An exposed β-strand poses an awkward chemical problem: its backbone polar groups need partners when water is displaced, while the side chains around it need nonpolar cover. This site on ribonuclease H, from bacteria of the candidate phyla, combined such a strand with flanking lysines, nearby prolines and the hydrophobic end of a helix. All structures and binding outcomes here were predicted from computed complexes, and none was measured.

Target sequence: MQEKIIVFTDGGSRGNPGPAGIGVYITDGSGQEIYREHKFLGIKTNNESEYLALNLALNYLKKELKKPTALVFKLDSKLVVEQMNKNWQIKEDRLRALAEKNWKLLSSLPHSTCEIKHIPRAENKVADMLANQAMDVAQI

Starting minibinder, 72 residues: QSEEMRMMYRIFRRLLERVRRRLAERGGEDAGELERIARQLEEMFRRAYEAGDEEAANEIASSLADLLLELQ

Backbone model:
Amino acid sequence: MQEKIIVFTDGGSRGNPGPAGIGVYITDGSGQEIYREHKFLGIKTNNESEYLALNLALNYLKKELKKPTALVFKLDSKLVVEQMNKNWQIKEDRLRALAEKNWKLLSSLPHSTCEIKHIPRAENKVADMLANQAMDVAQI
Amino acid sequence: QSEEMRMMYRIFRRLLERVRRRLAERGGEDAGELERIARQLEEMFRRAYEAGDEEAANEIASSLADLLLELQ
């Protein structure tokens, strides 16, 4: 049984704020795909979208995770990574509310360990593609 | 209305046009129910727009986008 899950998320908008989309891509420790999802968000900022992509992933895990699992979250947003790890203050009320929702969800998961890591965008290509697919549904 | 709300209005109208086109092509068994849902989303969006309720407008547009994806 795989006891490690790797979660890739990406959020973006076309304009800041602008039409926004998010992508979630989840694999086991060997890199085999478990889940993918994308969603159009309406008009959001880039940072809101990044937080909401993590929220989508956490809601999925809340429903599906049944046993203690090592979780590694990989995001290409340094701001969200540092704020979620409580290394940076969150001064924006909207972002703080999103972080608080995500902290509650994360604390409710059956995990043995949890890491939230910043990665280069080139290493986040599937989640990036999914976020772009979501934004494409709203092309004007 | 804010610039964001005006942009969302344009996107919502575009999404709604696409949904209605797909429903017209679909016809048949559940098209009437889905058309009723689309009309409800349109009315909810109008209310959110008039109220300046950005969060509600975004949620409603997201729901309409989900409907469009199911119709493809």
């Amino acid at each position: 049984m795989q006891e490690k899950i790797i979660v890739f998320t990406d959020g973006g908008s076309r304009g800041n704020p602008g039409p926004a989309g998010i992508g979630v891509y989840i694999t086991d420790g060997s890199g085999q795909e478990i889940y993918r999802e994308h969603k159009f968000l309406g008009i959001k900022t880039n940072n809101e979208s990044e937080y909401l992509a993590l929220n989508l992933a956490l809601n999925y895990l809340k429903k599906e995770l049944k046993k203690p699992t090592a979780l590694v979250f990989k995001l290409d947003s340094k701001l969200v990574v540092e704020q979620m790890n409580k290394n940076w203050q969150i001064k924006e009320d909207r972002l703080r509310a999103l972080a608080e929702k995500n902290w509650k969800l994360l604390s409710s998961l059956p995990h043995s360990t949890c890491e939230i890591k910043h990665i280069p965008r080139a290493e986040n290509k599937v989640a990036d593609m999914l976020a772009n697919q979501a934004m494409d549904v709203a092309q004007i | 209305q804010s610039e964001e709300m005006r942009m969302m209005y344009r996107i919502f109208r575009r999404l709604l046009e696409r949904v209605r086109r797909r429903l017209a092509e679909r016809g048949g068994e559940d098209a009437g129910e889905l058309e009723r849902i689309a009309r409800q989303l349109e009315e909810m969006f109008r209310r959110a727009y008039e109220a300046g309720d950005e969060e509600a407008a975004n949620e409603i547009a997201s729901s309409l986008a989900d409907l469009l994806l199911e119709l493809q």

The binder's first helix lay across target Pro17, Pro19, Phe40 and Ile43, while its third followed the strand from Lys39 to Lys44. Both reached target Val137. Each round mutated the parent sequence, meaning the best design up to that point.

## Round 1: N58Y+S62E

Binder Asn58 rested on target Gly42 and Ile43 and hydrogen-bonded to the Ile43 backbone, while Ser62 bonded to target Lys39 and the Phe40 backbone. With N58Y+S62E, predicted binding was much weaker. The variant could not be placed reliably. Larger side chains probably fitted poorly against the strand, although neither mutation was isolated.

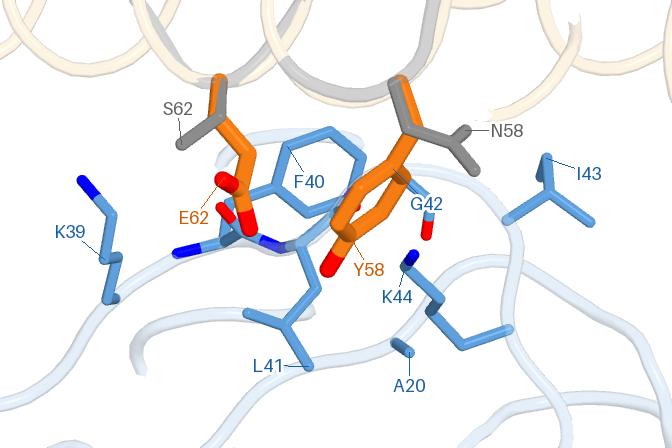
N58Y+S62E laid onto the parent's pose near target Lys39 to Lys44, with old side chains gray, new ones orange and target residues blue. Only one of the repeated predictions is pictured each time, with dashes for its possible hydrogen bonds; the text counts only contacts that most of the models share.

## Round 2: E4F

E4F replaced a binder glutamate that lay against target Pro17 and Ile43. The modelled interaction got far weaker, and no dependable arrangement emerged. Despite those nonpolar neighbours, the position may have needed a flexible chain more than a rigid ring.

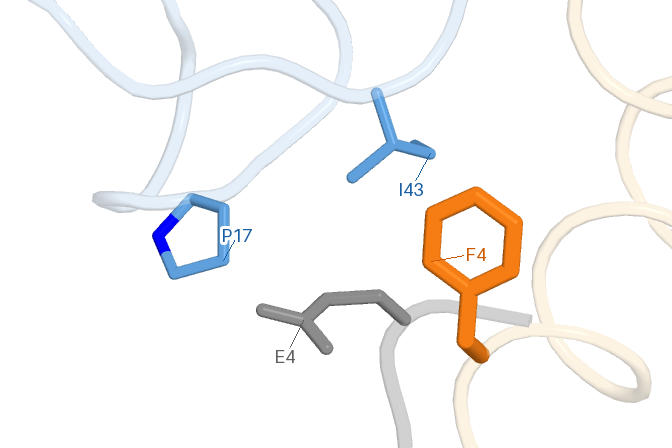
E4F beside target Pro17 and Ile43.

## Round 3: M8L

Binder Met8, in the first helix, touched target Phe40, Gly42 and Ile43. M8L strengthened predicted binding and entered the parent sequence. Leucine sat against Ile43, and in later models Gly42 too. Having fewer rotatable bonds than methionine, it may have lost less freedom on settling there.

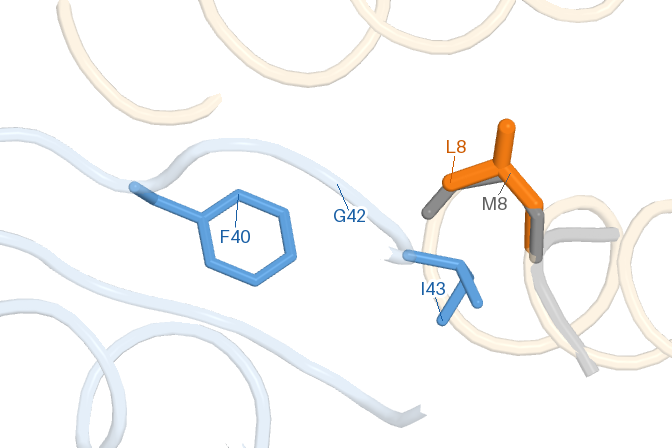
M8L with target Phe40, Gly42 and Ile43.

## Round 4: L15M+L69T

L15M+L69T changed two binder leucines that met target Val137 from the first and third helices. The modelled interaction got stronger, and both mutations were carried forward. Met15 only grazed target Phe40, Thr69 just reached His38, and binder Arg18 lost a contact with target Ile140. These contacts did not explain the gain.

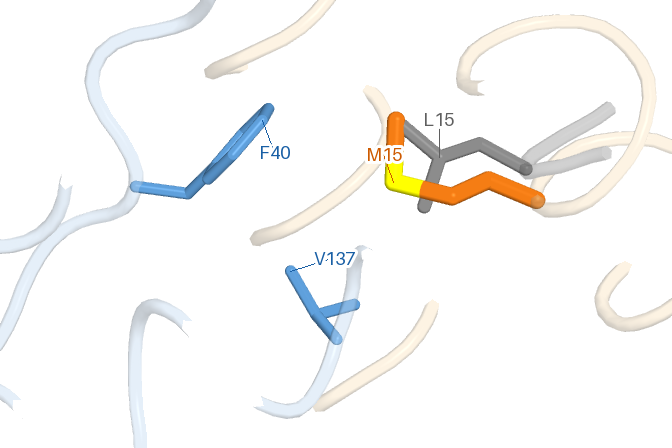
L15M with target Phe40 and Val137.

## Round 5: L8M+R18K+N58D

Binder Leu8 lay on target Gly42 and Ile43, while Arg18 and Asn58 hydrogen-bonded to the target backbone at Val137 and Ile43, respectively. L8M+R18K+N58D made predicted binding much weaker.

Met8 regained target Phe40, but Lys18 lost the backbone bond and merely brushed Val137 and Gln139. Asp58 kept its backbone bond and formed a salt bridge with target Lys44, while binder Glu55 lost its own. The new ion pair thus seemed only to replace an existing one, though any of the three mutations could have contributed.

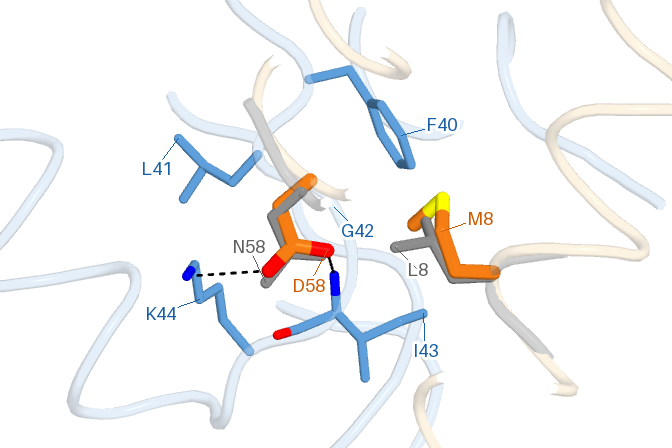
N58D and L8M along target Phe40 to Lys44.

## Round 6: N58E

N58E alone lengthened and charged the binder residue that covered target Gly42 and bonded to the Ile43 backbone. Predicted binding was far weaker. Glu58 paired with target Lys44 in place of binder Glu55, and the backbone bond disappeared. Binder Glu4 and Leu8 also left target Pro17 and Gly42, respectively, suggesting that the disturbance spread to the first helix.

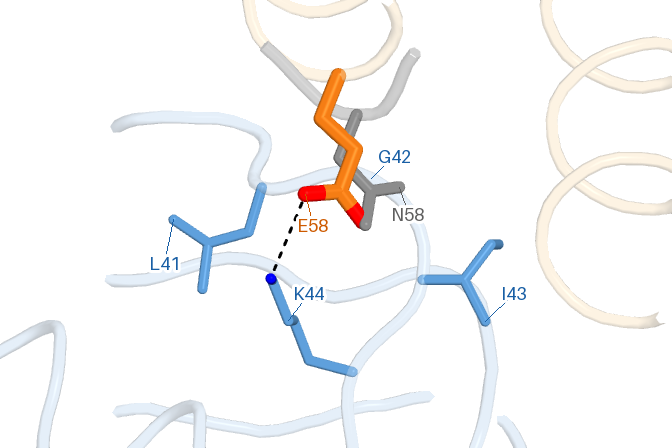
N58E beside target Gly42, Ile43 and Lys44.

## Round 7: S62D+L68I+T69I

In the binder's third helix, Ser62 bonded to target Lys39 and the Phe40 backbone, Leu68 touched Val137, and Thr69 skimmed His38. After S62D+L68I+T69I, the modelled interaction was much weaker. There was no trustworthy complex to inspect. A carboxylate may have been a poor substitute for the serine hydroxyl, but the isoleucines could also have been responsible.

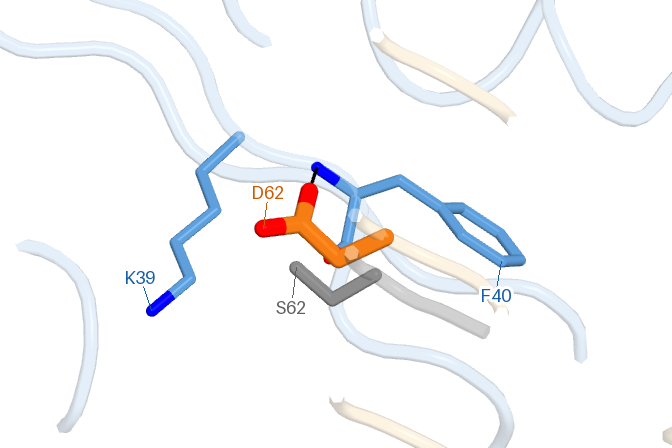
S62D with target Lys39 and Phe40.

## Round 8: R14K+S62Q

R14K+S62Q altered binder Arg14, in faint contact with target Gln139 and Ile140, and Ser62, the partner of target Lys39 and Phe40. Predicted binding weakened. Lys14 had no lasting contact, while Gln62 lay against target Leu41 and bonded to its backbone instead. The longer side chain apparently overshot serine's partners, although its effect could not be separated from that of R14K.

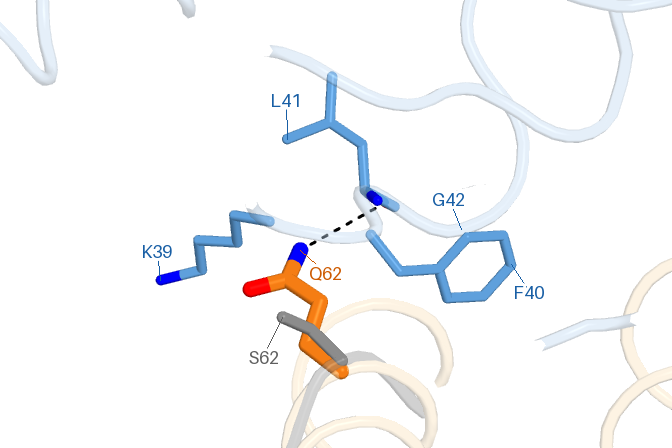
S62Q along target Lys39, Phe40, Leu41 and Gly42.

## Round 9: M7E+E43R+E70R

Binder Met7 rested on target Pro19 and Ile43, whereas the binder's own Glu43 and Glu70 made no persistent contact with the target. M7E+E43R+E70R gave a stronger modelled interaction and became the parent sequence.

Glu7 retained methionine's partners, presumably through its methylene groups, and neither arginine engaged the target steadily. The contacts therefore offered no explanation. Redistributed surface charge might have helped, but no single mutation could be credited.

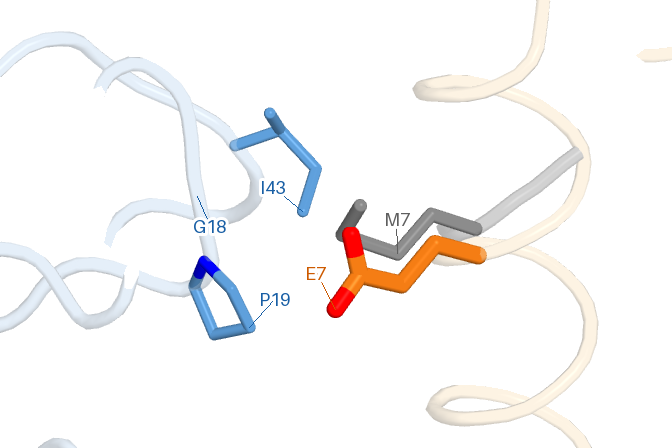
M7E near target Gly18, Pro19 and Ile43.

## Round 10: E4R+I11V+T69V

Binder Glu4 touched target Pro17 and Ile43, Ile11 sat among Pro19, Phe40 and Ala138, and Thr69 lightly met His38 and Val137. E4R+I11V+T69V left predicted binding about the same, and the parent sequence stayed.

Arg4 kept the old contacts and paired with target Glu48, but approached the like charge of target Arg94, which now paired with binder Glu54. Val69 settled on Val137, while Val11 retained only Phe40. Binder Ser62 and Asp66 both let go of target Lys39. Gains and losses plausibly cancelled.

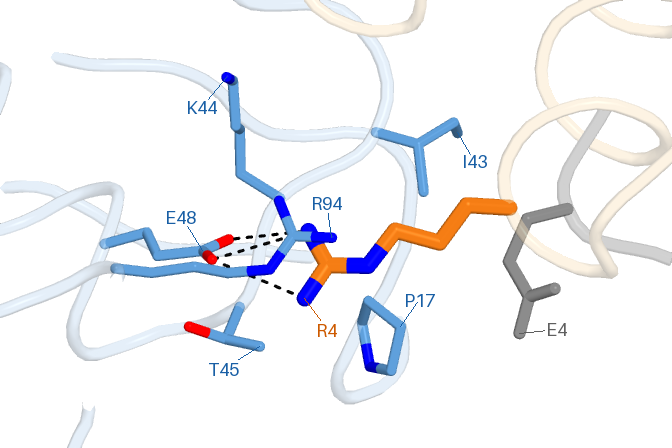
E4R with target Pro17, Ile43, Glu48 and Arg94.

## Round 11: I11V+N58E

I11V+N58E shortened the binder side chain spanning target Pro19, Phe40 and Ala138, and replaced the asparagine at target Gly42 and Ile43. The modelled interaction got much weaker. Val11 reached only Ala138, Glu58 held only a salt bridge to target Lys44, and the links to target Lys39 were lost. Since valine had been tolerated in round 10, albeit in different company, glutamate was the likelier cause.

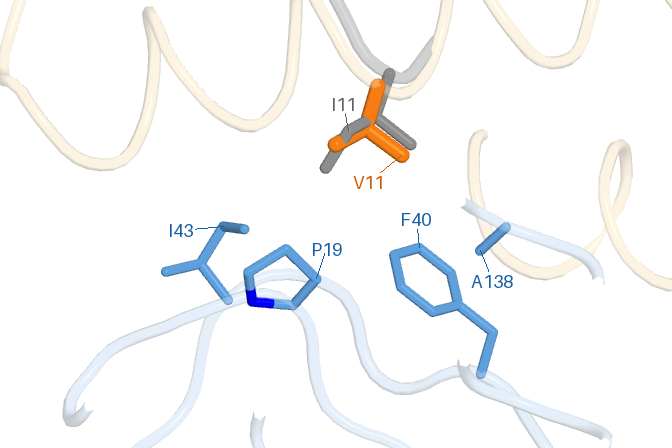
I11V among target Pro19, Phe40, Ile43 and Ala138.

## Round 12: E4V+N58M

E4V+N58M put nonpolar side chains at binder Glu4, which touched target Pro17 and Ile43, and Asn58, which bonded to the Ile43 backbone. Predicted binding became far weaker, and the binder's placement was uncertain. Methionine could not reproduce an amide's hydrogen bonding, and valine is a poor helix former, so either might have mattered.

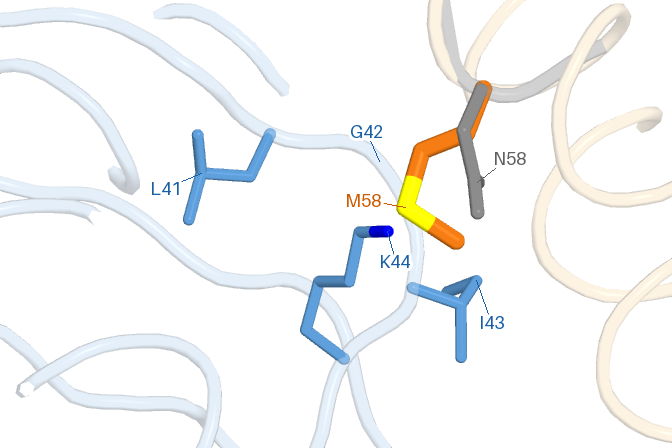
N58M laid onto the parent's pose beside target Leu41 to Lys44.

## Round 13: N58E+T69S

Binder Asn58 met target Gly42 and the Ile43 backbone, and Thr69 grazed His38 and Val137. With N58E+T69S, the modelled interaction weakened sharply. Ser69 hydrogen-bonded to His38, but Glu58 traded its former contacts for target Lys44. Binder Leu8 came away from Gly42 and Ile43, and Glu4 from target Pro17. A peripheral hydrogen bond apparently could not offset these losses.

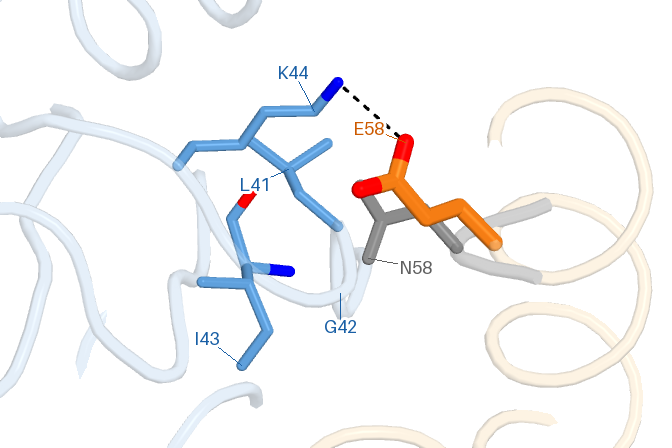
N58E with target Leu41, Gly42, Ile43 and Lys44.

## Round 14: I11F+T69F

I11F+T69F introduced rings at binder Ile11, amid target Pro19, Phe40 and Ala138, and Thr69, at the fringe of His38 and Val137. Predicted binding was weaker. Yet Phe11 kept its partners and added Val137, Phe69 lay against target His38, Ala134 and Val137, and binder Arg18 gained Ala138. The broader contact did not account for the result, though fitting the rings may have introduced strain.

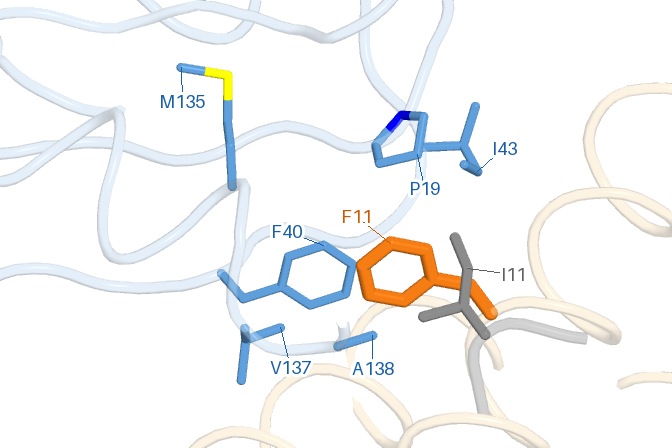
I11F among target Pro19, Phe40, Val137 and Ala138.

## Round 15: E54T+N58E

E54T+N58E changed binder Glu54, which had no regular target partner, and Asn58, at target Gly42 and Ile43. The result was a much weaker modelled interaction. Glu58 kept Gly42 and the Ile43 backbone bond while adding target Lys44, but binder Glu4, Leu8 and Ser62 lost target Pro17, Gly42 and Lys39, respectively. Preserving the backbone bond thus seemed insufficient when the surrounding interface loosened.

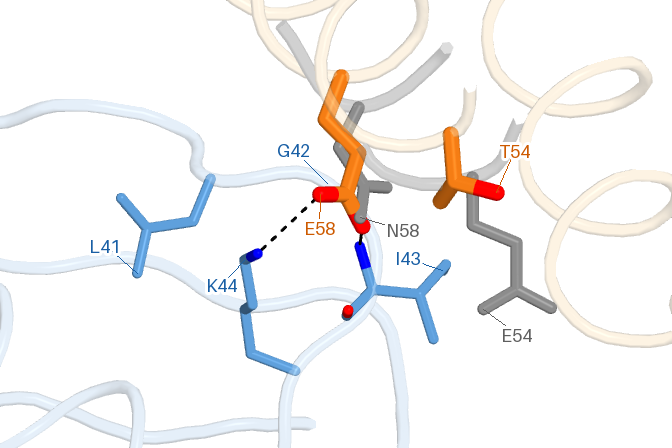
N58E and E54T near target Leu41 to Lys44.

## Round 16: N58E

N58E, now alone in the parent sequence from round 9, replaced the binder amide facing target Gly42 and the Ile43 backbone. Predicted binding was again far weaker. Glu58 touched Gly42 and paired with target Lys44 but lacked the backbone bond. Binder Leu8 shifted from Gly42 to target Phe40, Met15 left Phe40, and Ser62 lost target Lys39. Taken with the other variants, this suggested that the position needed both asparagine's short reach and its neutral amide.

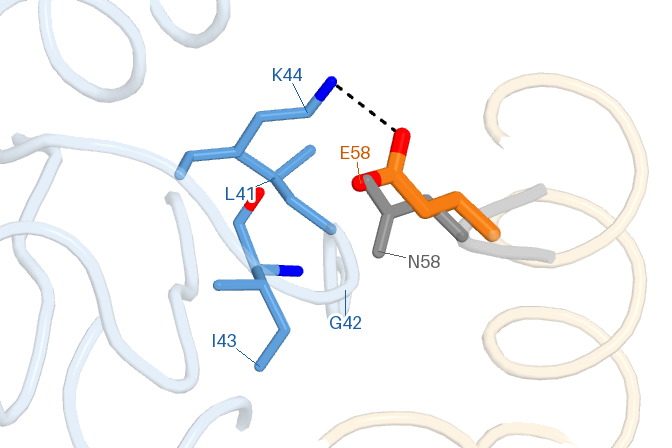
N58E against the target strand from Leu41 to Lys44.

## The final design

The best design came from round 9 and carried M7E+M8L+L15M+E43R+L69T+E70R. Its predicted binding was much stronger than that of the starting design, and its interface was modelled with confidence.

Final sequence: QSEEMRELYRIFRRMLERVRRRLAERGGEDAGELERIARQLERMFRRAYEAGDEEAANEIASSLADLLTRLQ

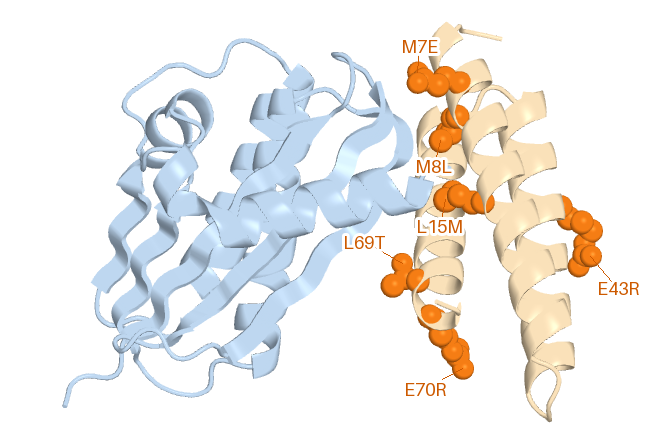
The whole final complex, with the target pale blue, the binder pale orange and side chains that differ from the start as orange spheres.

## What the predictions favored

Along the strand, the predictions favored small, neutral, polar binder residues: Asn58 for the target's Ile43 backbone, and Ser62 for Lys39 and the Phe40 backbone. Acidic groups sat to either side, with binder Glu55 and Asp66 pairing with target Lys44 and Lys39.

For nonpolar cover, they favored moderate size: binder Leu8 on target Gly42 and Ile43, and Ile11 among Pro19, Phe40 and Ala138. Binder Met15 and Ala65 also covered Phe40, while Leu68 met target Val137 and Arg18 bonded to its backbone. Long, flexible side chains at binder positions 4 and 7 could cover the target prolines even when charged.

The predictions argued against an aromatic ring at binder position 4 and, less cleanly, against paired rings at 11 and 69 or larger residues at 62. Above all, every variant that replaced Asn58 had much weaker predicted binding, even when it gained a salt bridge to target Lys44.